User: How can a small protein grip a mostly oily, helical surface with charges along its rim? The target is a DUF6378 domain-containing protein from Humphriesvirinae, and the binder has 64 residues.

Target sequence: MNILQSPIDNAPAILQEASRCIAARAHERDKESERSMSRCVAAFNAMYDLNLTEEQGWMFMVFLKAARASGGAFKLDDYVDGSAYFALAGEAAIPHPQMKLSLSTSELVKKHMEHFGIPASKEQI

Starting binder: EPKKIETLEDAKKAVKVMAKLLADDFGDDFKDFLGDDDDGELSEESEKELNTFAAQFFFGFINN

In silico complex, binder last:
Amino acid sequence: MNILQSPIDNAPAILQEASRCIAARAHERDKESERSMSRCVAAFNAMYDLNLTEEQGWMFMVFLKAARASGGAFKLDDYVDGSAYFALAGEAAIPHPQMKLSLSTSELVKKHMEHFGIPASKEQI
Amino acid sequence: EPKKIETLEDAKKAVKVMAKLLADDFGDDFKDFLGDDDDGELSEESEKELNTFAAQFFFGFINN
């Protein structure tokens, strides 16, 4: 009997599970309208007179998961959680107002038009 | 009065402070580092992990 028969046994599956966990957490944030990482980082900054970012708060969790993964019995959750936390760090690091994930052709043109003072009309809708 | 992170011992204390702030939302992730009490006699393995974690984050990552 394959008691350990899990569909999460390859990299794409790990990333899919991480994505599911992120979506569940995003739902929780919307419901509570909370930014718990941001608040924790702000409190830490106040104690230490530092300026850590939310990205660095998520990276703190990534380094924790890496340390956990190296120190004990195998736990798939360490890798799933580490992937999710790293993605959340990346999301928090995306610059504003240039929150363009790929700079696709359309988004790149819109960004450049705004940069040069040209209105980015809805050119197409 | 702001605390300072200048030594490995400072960094390890800072890890524990951050872990306590995060514990309500991130639960079990920190059990091995916080120990059963705050004077925390961690196992040798957990202490080594804490040393590595604290140094890599505070002296490696955020100061790079």
């Amino acid at each position: 009997m394959n008691i350990l028969q899990s569909p999460i046994d390859n990299a794409p599956a790990i990333l899919q599970e991480a994505s599911r966990c992120i979506a569940a957490r995003a739902h929780e944030r919307d419901k509570e309208s909370e930014r718990s990482m941001s608040r924790c980082v702000a409190a830490f900054n106040a104690m230490y007179d530092l300026n850590l970012t939310e990205e660095q708060g998520w990276m703190f969790m990534v380094f924790l998961k890496a340390a956990r993964a190296s120190g004990g019995a195998f736990k798939l959750d360490d890798y799933v959680d580490g992937s999710a936390y790293f993605a959340l760090a990346g999301e928090a690091a995306i610059p504003h107002p240039q929150m363009k994930l790929s700079l696709s052709t359309s988004e790149l043109v819109k960004k450049h038009m705004e940069h040069f003072g040209i209105p980015a009309s809805k050119e197409q809708i | 009065e702001p605390k300072k992170i200048e030594t490995l011992e400072d960094a390890k204390k800072a890890v524990k402070v951050m872990a306590k702030l995060l514990a309500d939302d991130f639960g079990d992730d920190f059990k091995d580092f916080l120990g059963d009490d705050d004077d925390g006699e961690l196992s040798e393995e957990s202490e080594k992990e804490l040393n590595t974690f604290a140094a890599q984050f505070f002296f490696g990552f955020i100061n790079n």

Model: It must cover exposed aromatic and aliphatic side chains while leaving charged groups with partners or water. All structures here are computed, and every effect comes from comparing modelled interfaces, with nothing measured. Each variant mutates the running best binder, initially the starting design.

User: What does Lys13Asp+Met18Leu do? In the first helix, Lys13 grazes target Tyr48, while Met18 rests on target Phe44 and Phe60.

Model: The pair is predicted to be tolerated, with no gain, so it is not kept. Asp13 still only grazes Tyr48, and Leu18 reaches both rings, suggesting that either hydrophobic side chain can serve there.

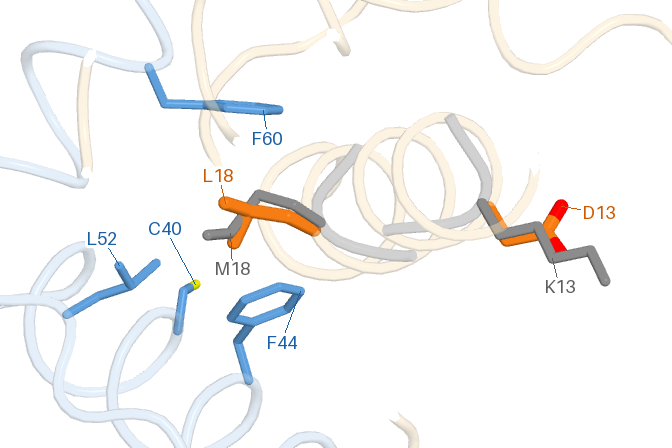
Lys13Asp+Met18Leu near target Phe44 and Phe60, with old side chains gray, new ones orange and target residues blue. In every panel, a dashed line is a polar contact in that particular model; only those that persist from model to model count as bonds in the text.

User: And Phe57Ile? This third-helix ring lies against target Phe60 and Phe63.

Model: That mutation is predicted to be damaging and is dropped. Ile57 keeps Phe63 but loses Phe60. A shorter, branched side chain probably cannot span both rings.

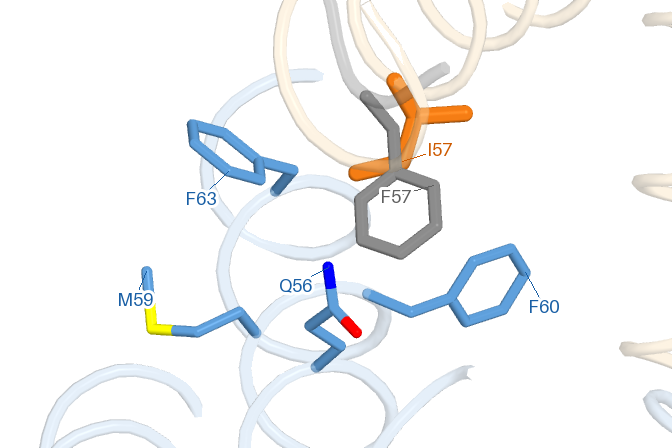
Phe57Ile with target Gln56, Met59, Phe60 and Phe63.

User: How about Ala19Pro, in the first helix, where alanine just brushes target Phe60?

Model: It is predicted to be severely damaging. Pro19 meets target Leu64, but binder Val17 loses target Tyr48, Leu22 loses target Phe60, and Asp29 loses its hydrogen bond to target Tyr85. Proline lacks the amide hydrogen a helix needs, so it likely distorts this one.

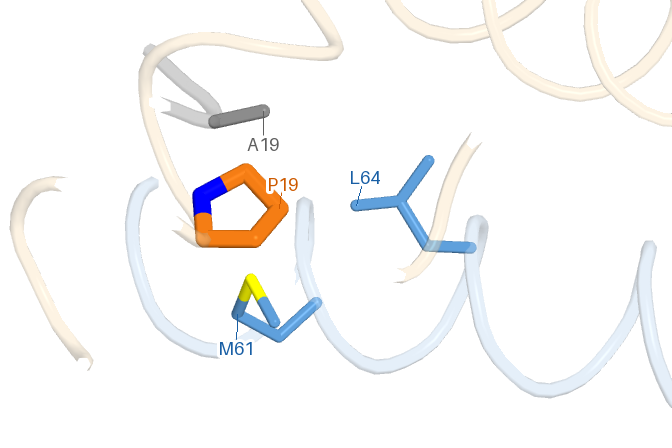
Ala19Pro with target Met61 and Leu64.

User: What about Ala14Leu+Ala19Gln? Ala14 nestles against target Phe44 and Tyr48, and Ala19 skims target Phe60.

Model: Together they are predicted to be severely damaging. No reliable bound arrangement emerges, so there are no contacts to interpret. Crowding by larger side chains is plausible, but neither mutation can be singled out.

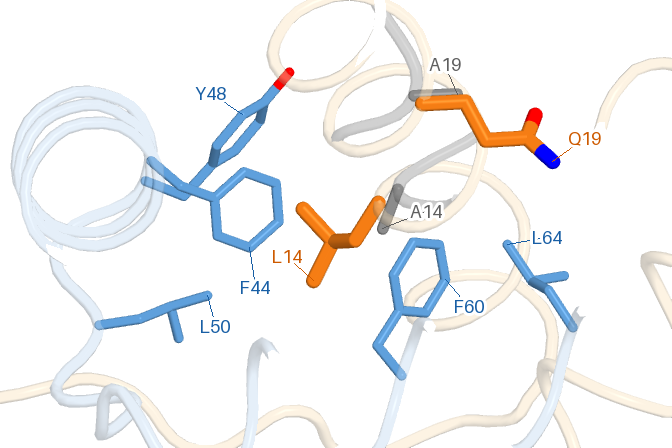
Ala14Leu+Ala19Gln with target Phe44, Tyr48, Leu50, Phe60 and Leu64.

User: What if Ala14Gly removes the methyl that touches target Phe44 and Tyr48?

Model: The loss is predicted to be tolerated, and the running best stays. Gly14 makes only faint contact with those rings, so the methyl seems to contribute little.

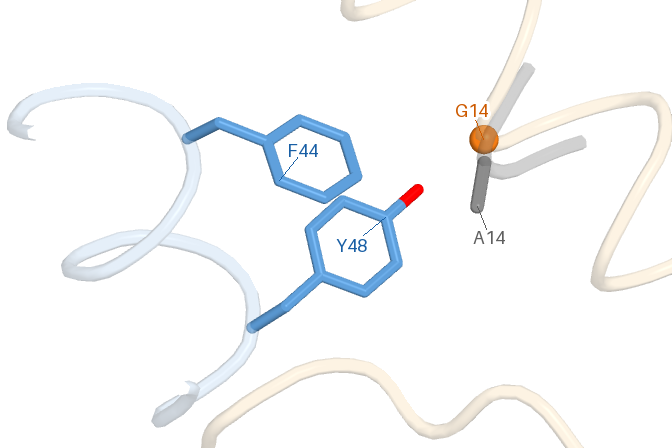
Ala14Gly with target Phe44 and Tyr48.

User: How does Phe57Leu fare, replacing the ring against target Phe60 and Phe63?

Model: Leucine is predicted to be damaging. It finds no stable contact, the binder shifts, and binder Leu21 loses target Cys40. As with isoleucine, hydrophobicity alone seems unable to replace the ring's reach and flat face.

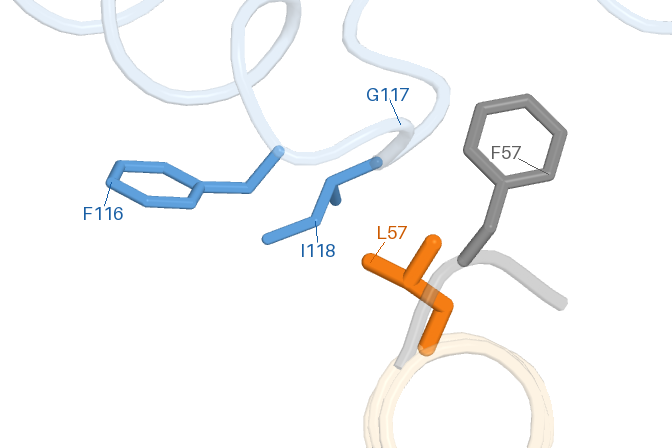
Phe57Leu, with the old binder overlaid on the new pose and target Phe116, Gly117 and Ile118 drawn.

User: And Ile5Ala? Ile5, in the N-terminal loop, leans on target Tyr48.

Model: This trimming is predicted to be highly damaging. Ala5 loses hold of the target, binder Pro2 leaves target Asp49, and binder Lys3 loses both Tyr48 and its backbone hydrogen bond to target Met47. Ile5 probably anchors the whole segment.

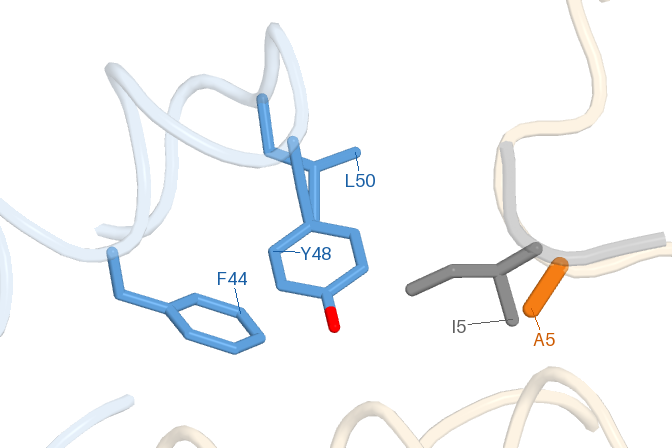
Ile5Ala with target Phe44, Tyr48 and Leu50.

User: What comes of Phe33Trp+Phe58His? Phe33, in the second helix, touches target Leu64, and Phe58, in the third, touches target Phe44.

Model: The combination is predicted to be damaging. Trp33 lies against target Arg68 instead, His58 has no lasting contact, and binder Asp29 loses its hydrogen bond to target Tyr85. Extra bulk at 33, polarity at 58, or both could be responsible.

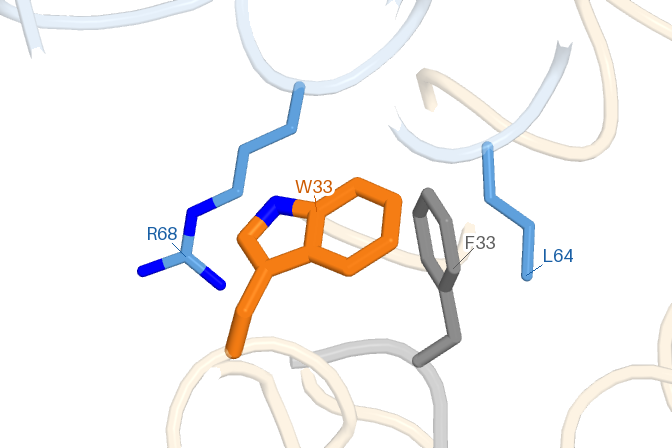
Phe33Trp near target Leu64 and Arg68, with the old binder overlaid on the new pose.

User: What about Lys13Tyr+Asp32Tyr? Lys13 grazes target Tyr48, and Asp32, in the second helix, forms a salt bridge with target Arg68.

Model: They are predicted to be tolerated, leaving the running best in place. Tyr13 remains marginal and Tyr32 makes no steady contact. The bridge may be worth little because water competes for it, though new contacts, such as binder Phe53 with target Ala67, could compensate.

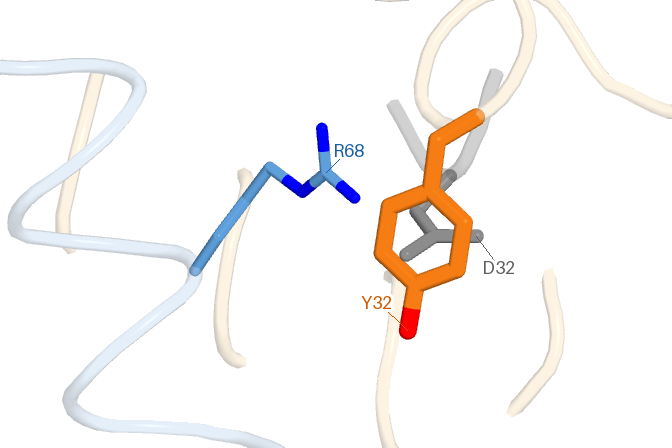
Asp32Tyr with target Arg68.

User: And Gln56Ser+Phe61Tyr, in the third helix? Binder Gln56 touches target Phe63, and Phe61 touches target Met59 and Phe63.

Model: This variant is predicted to be advantageous and becomes the running best. Ser56 retains Phe63, while Tyr61 keeps both partners and adds target Gln56. Tyrosine may suit a spot where oily and polar surfaces meet. However, Phe61 also reaches that glutamine in some unimproved variants, and neither mutation appears alone, so the cause is uncertain.

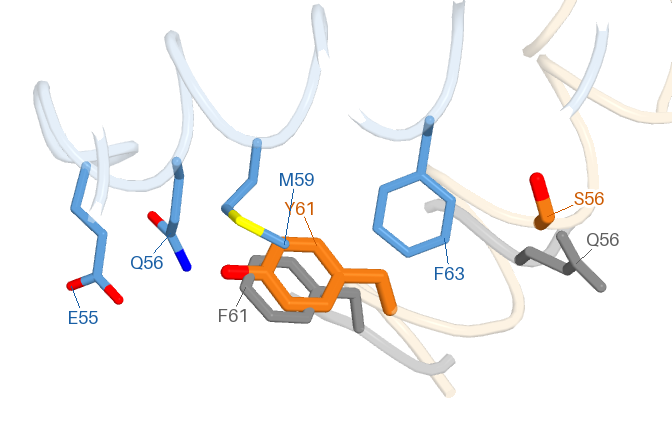
Gln56Ser+Phe61Tyr with target Glu55, Gln56, Met59 and Phe63.

User: What does Asp32Ser+Glu49Arg do? Asp32 pairs with target Arg68, and Glu49, in the third helix, sits against target Gly71.

Model: The changes are predicted to be tolerated but are not carried forward. Ser32 hydrogen-bonds to Arg68, and Arg49 still meets Gly71. Neither negative charge appears essential.

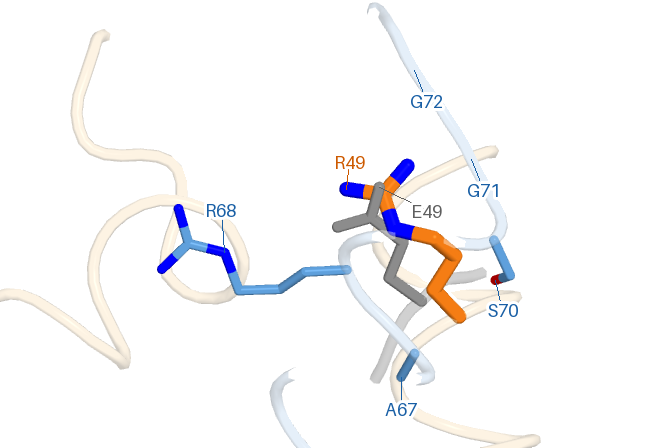
Glu49Arg with target Ala67, Arg68, Ser70, Gly71 and Gly72.

User: How about Leu22Phe+Phe57Val? Leu22, in the first helix, contacts target Met37, Cys40 and Phe60. Phe57 now covers target Met59, Phe60 and Phe63.

Model: This pairing is predicted to be severely damaging. Phe22 trades Phe60 for target Met61, and Val57 loses Met59. The result fits the earlier aliphatic replacements at 57, but a bulkier residue at 22 may share the blame.

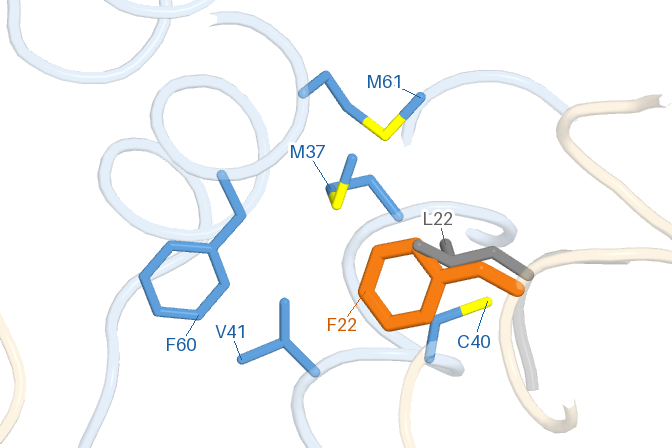
Leu22Phe with target Met37, Cys40, Val41, Phe60 and Met61.

User: And Gly27Pro? The glycine lies in the loop after the first helix, without steady target contact.

Model: Proline here is predicted to be advantageous, and joins Ser56 and Tyr61 in the running best. Contacts do not explain it: Pro27 also stays off the target, and binder Asp29 loses some packing against target Lys65. Proline may stiffen the loop that presents binder Phe26 and Asp29.

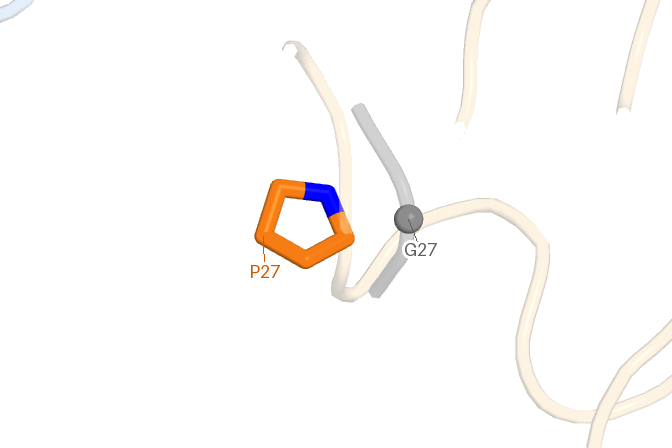
Gly27Pro, with no target residue near enough to draw.

User: What happens with Phe53Val? This third-helix ring touches target Phe60, Phe63 and Leu64.

Model: Valine is predicted to be tolerated, though it is not adopted. It keeps Phe60 and Leu64 but loses Phe63, and binder Glu49 replaces Asp32 as the salt-bridge partner of target Arg68. That rearrangement may offset the lost packing.

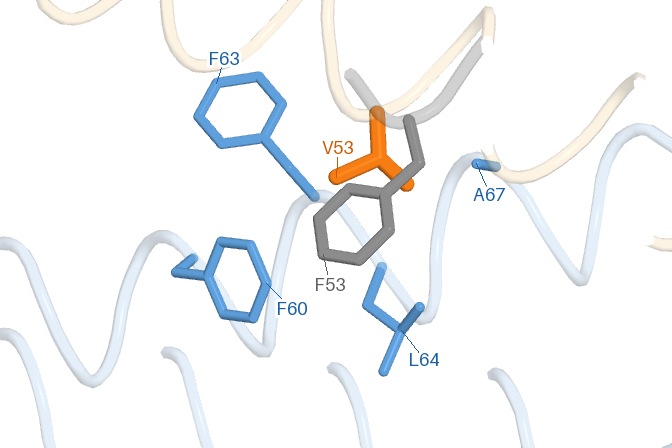
Phe53Val with target Phe60, Phe63, Leu64 and Ala67.

User: What about Ala14Gly+Phe30Leu? Ala14 touches target Phe44 and Tyr48, while Phe30, in the second helix, rests on target Phe60, Met61 and Leu64.

Model: These mutations are predicted to be damaging and are set aside. Gly14 hardly reaches its neighbours, and Leu30 loses Phe60. Since Ala14Gly was tolerated in the starting design, the missing ring is the likelier cause.

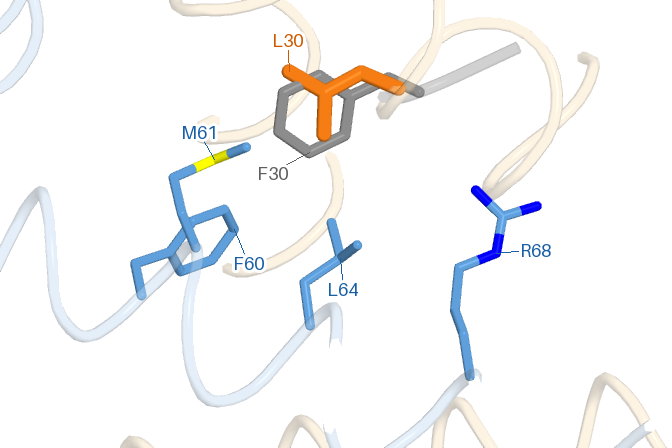
Phe30Leu with target Phe60, Met61, Leu64 and Arg68.

User: And Ala14Gly alone in the running best, where alanine still meets target Phe44 and Tyr48?

Model: It is predicted to be tolerated, without improvement, so alanine stays. Gly14 again only skims the rings. This supports Phe30Leu as the source of the preceding damage.

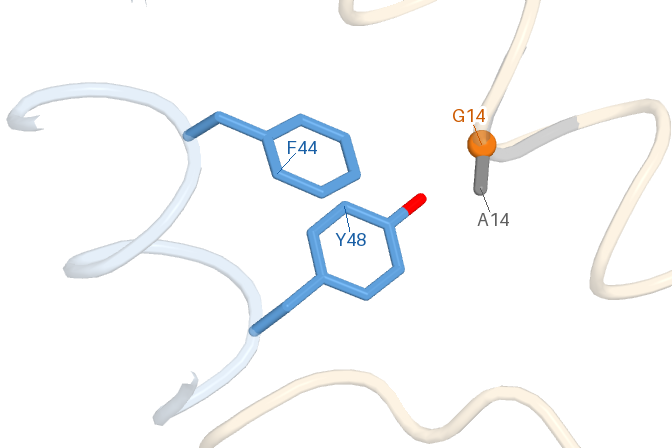
Ala14Gly beside target Phe44 and Tyr48.

User: Which design comes out best overall?

Model: The one carrying Gly27Pro+Gln56Ser+Phe61Tyr. Its predicted binding is far better than the starting design's, and its modelled interface is confident. Binder Asp25 also forms a salt bridge with target Arg29 that the start lacks.

Final binder: EPKKIETLEDAKKAVKVMAKLLADDFPDDFKDFLGDDDDGELSEESEKELNTFAASFFFGYINN

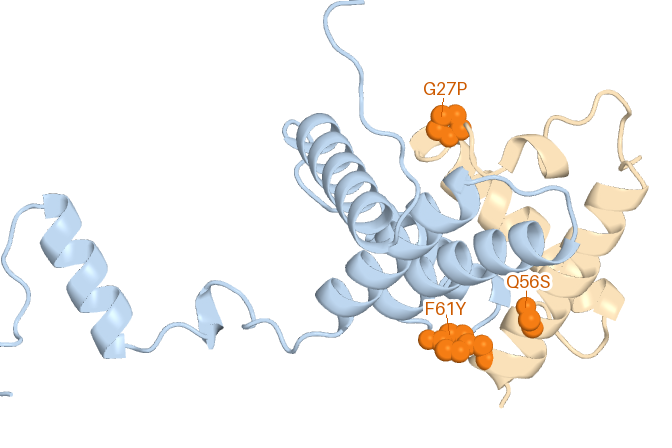
The final complex, with the target pale blue, the binder pale orange and side chains that differ from the start as orange spheres.

User: So what does this target want from a binder?

Model: The predictions favor broad hydrophobic coverage of target Phe44, Tyr48, Phe60, Phe63 and Leu64. On the binder, that means a sizeable hydrophobic side chain like Ile5 against Tyr48, phenylalanine at 30 and 57 reaching Phe60, and methionine or leucine at 18. Binder Leu22, Phe33 and Phe58 are best retained, though they change only in pairs. Leu21 and Phe26 pack against the target and Asp29 bonds to target Lys65 and Tyr85, but these are never varied.

The predictions also favor proline at loop position 27 and Ser56 together with Tyr61. Positions 13, 32 and 49 appear permissive, 53 accepts valine, and 14 accepts glycine. They argue against proline at 19 in the first helix, enlarging 14 and 19 together, trimming Ile5, and swapping the rings at 30 or 57 for smaller aliphatic side chains.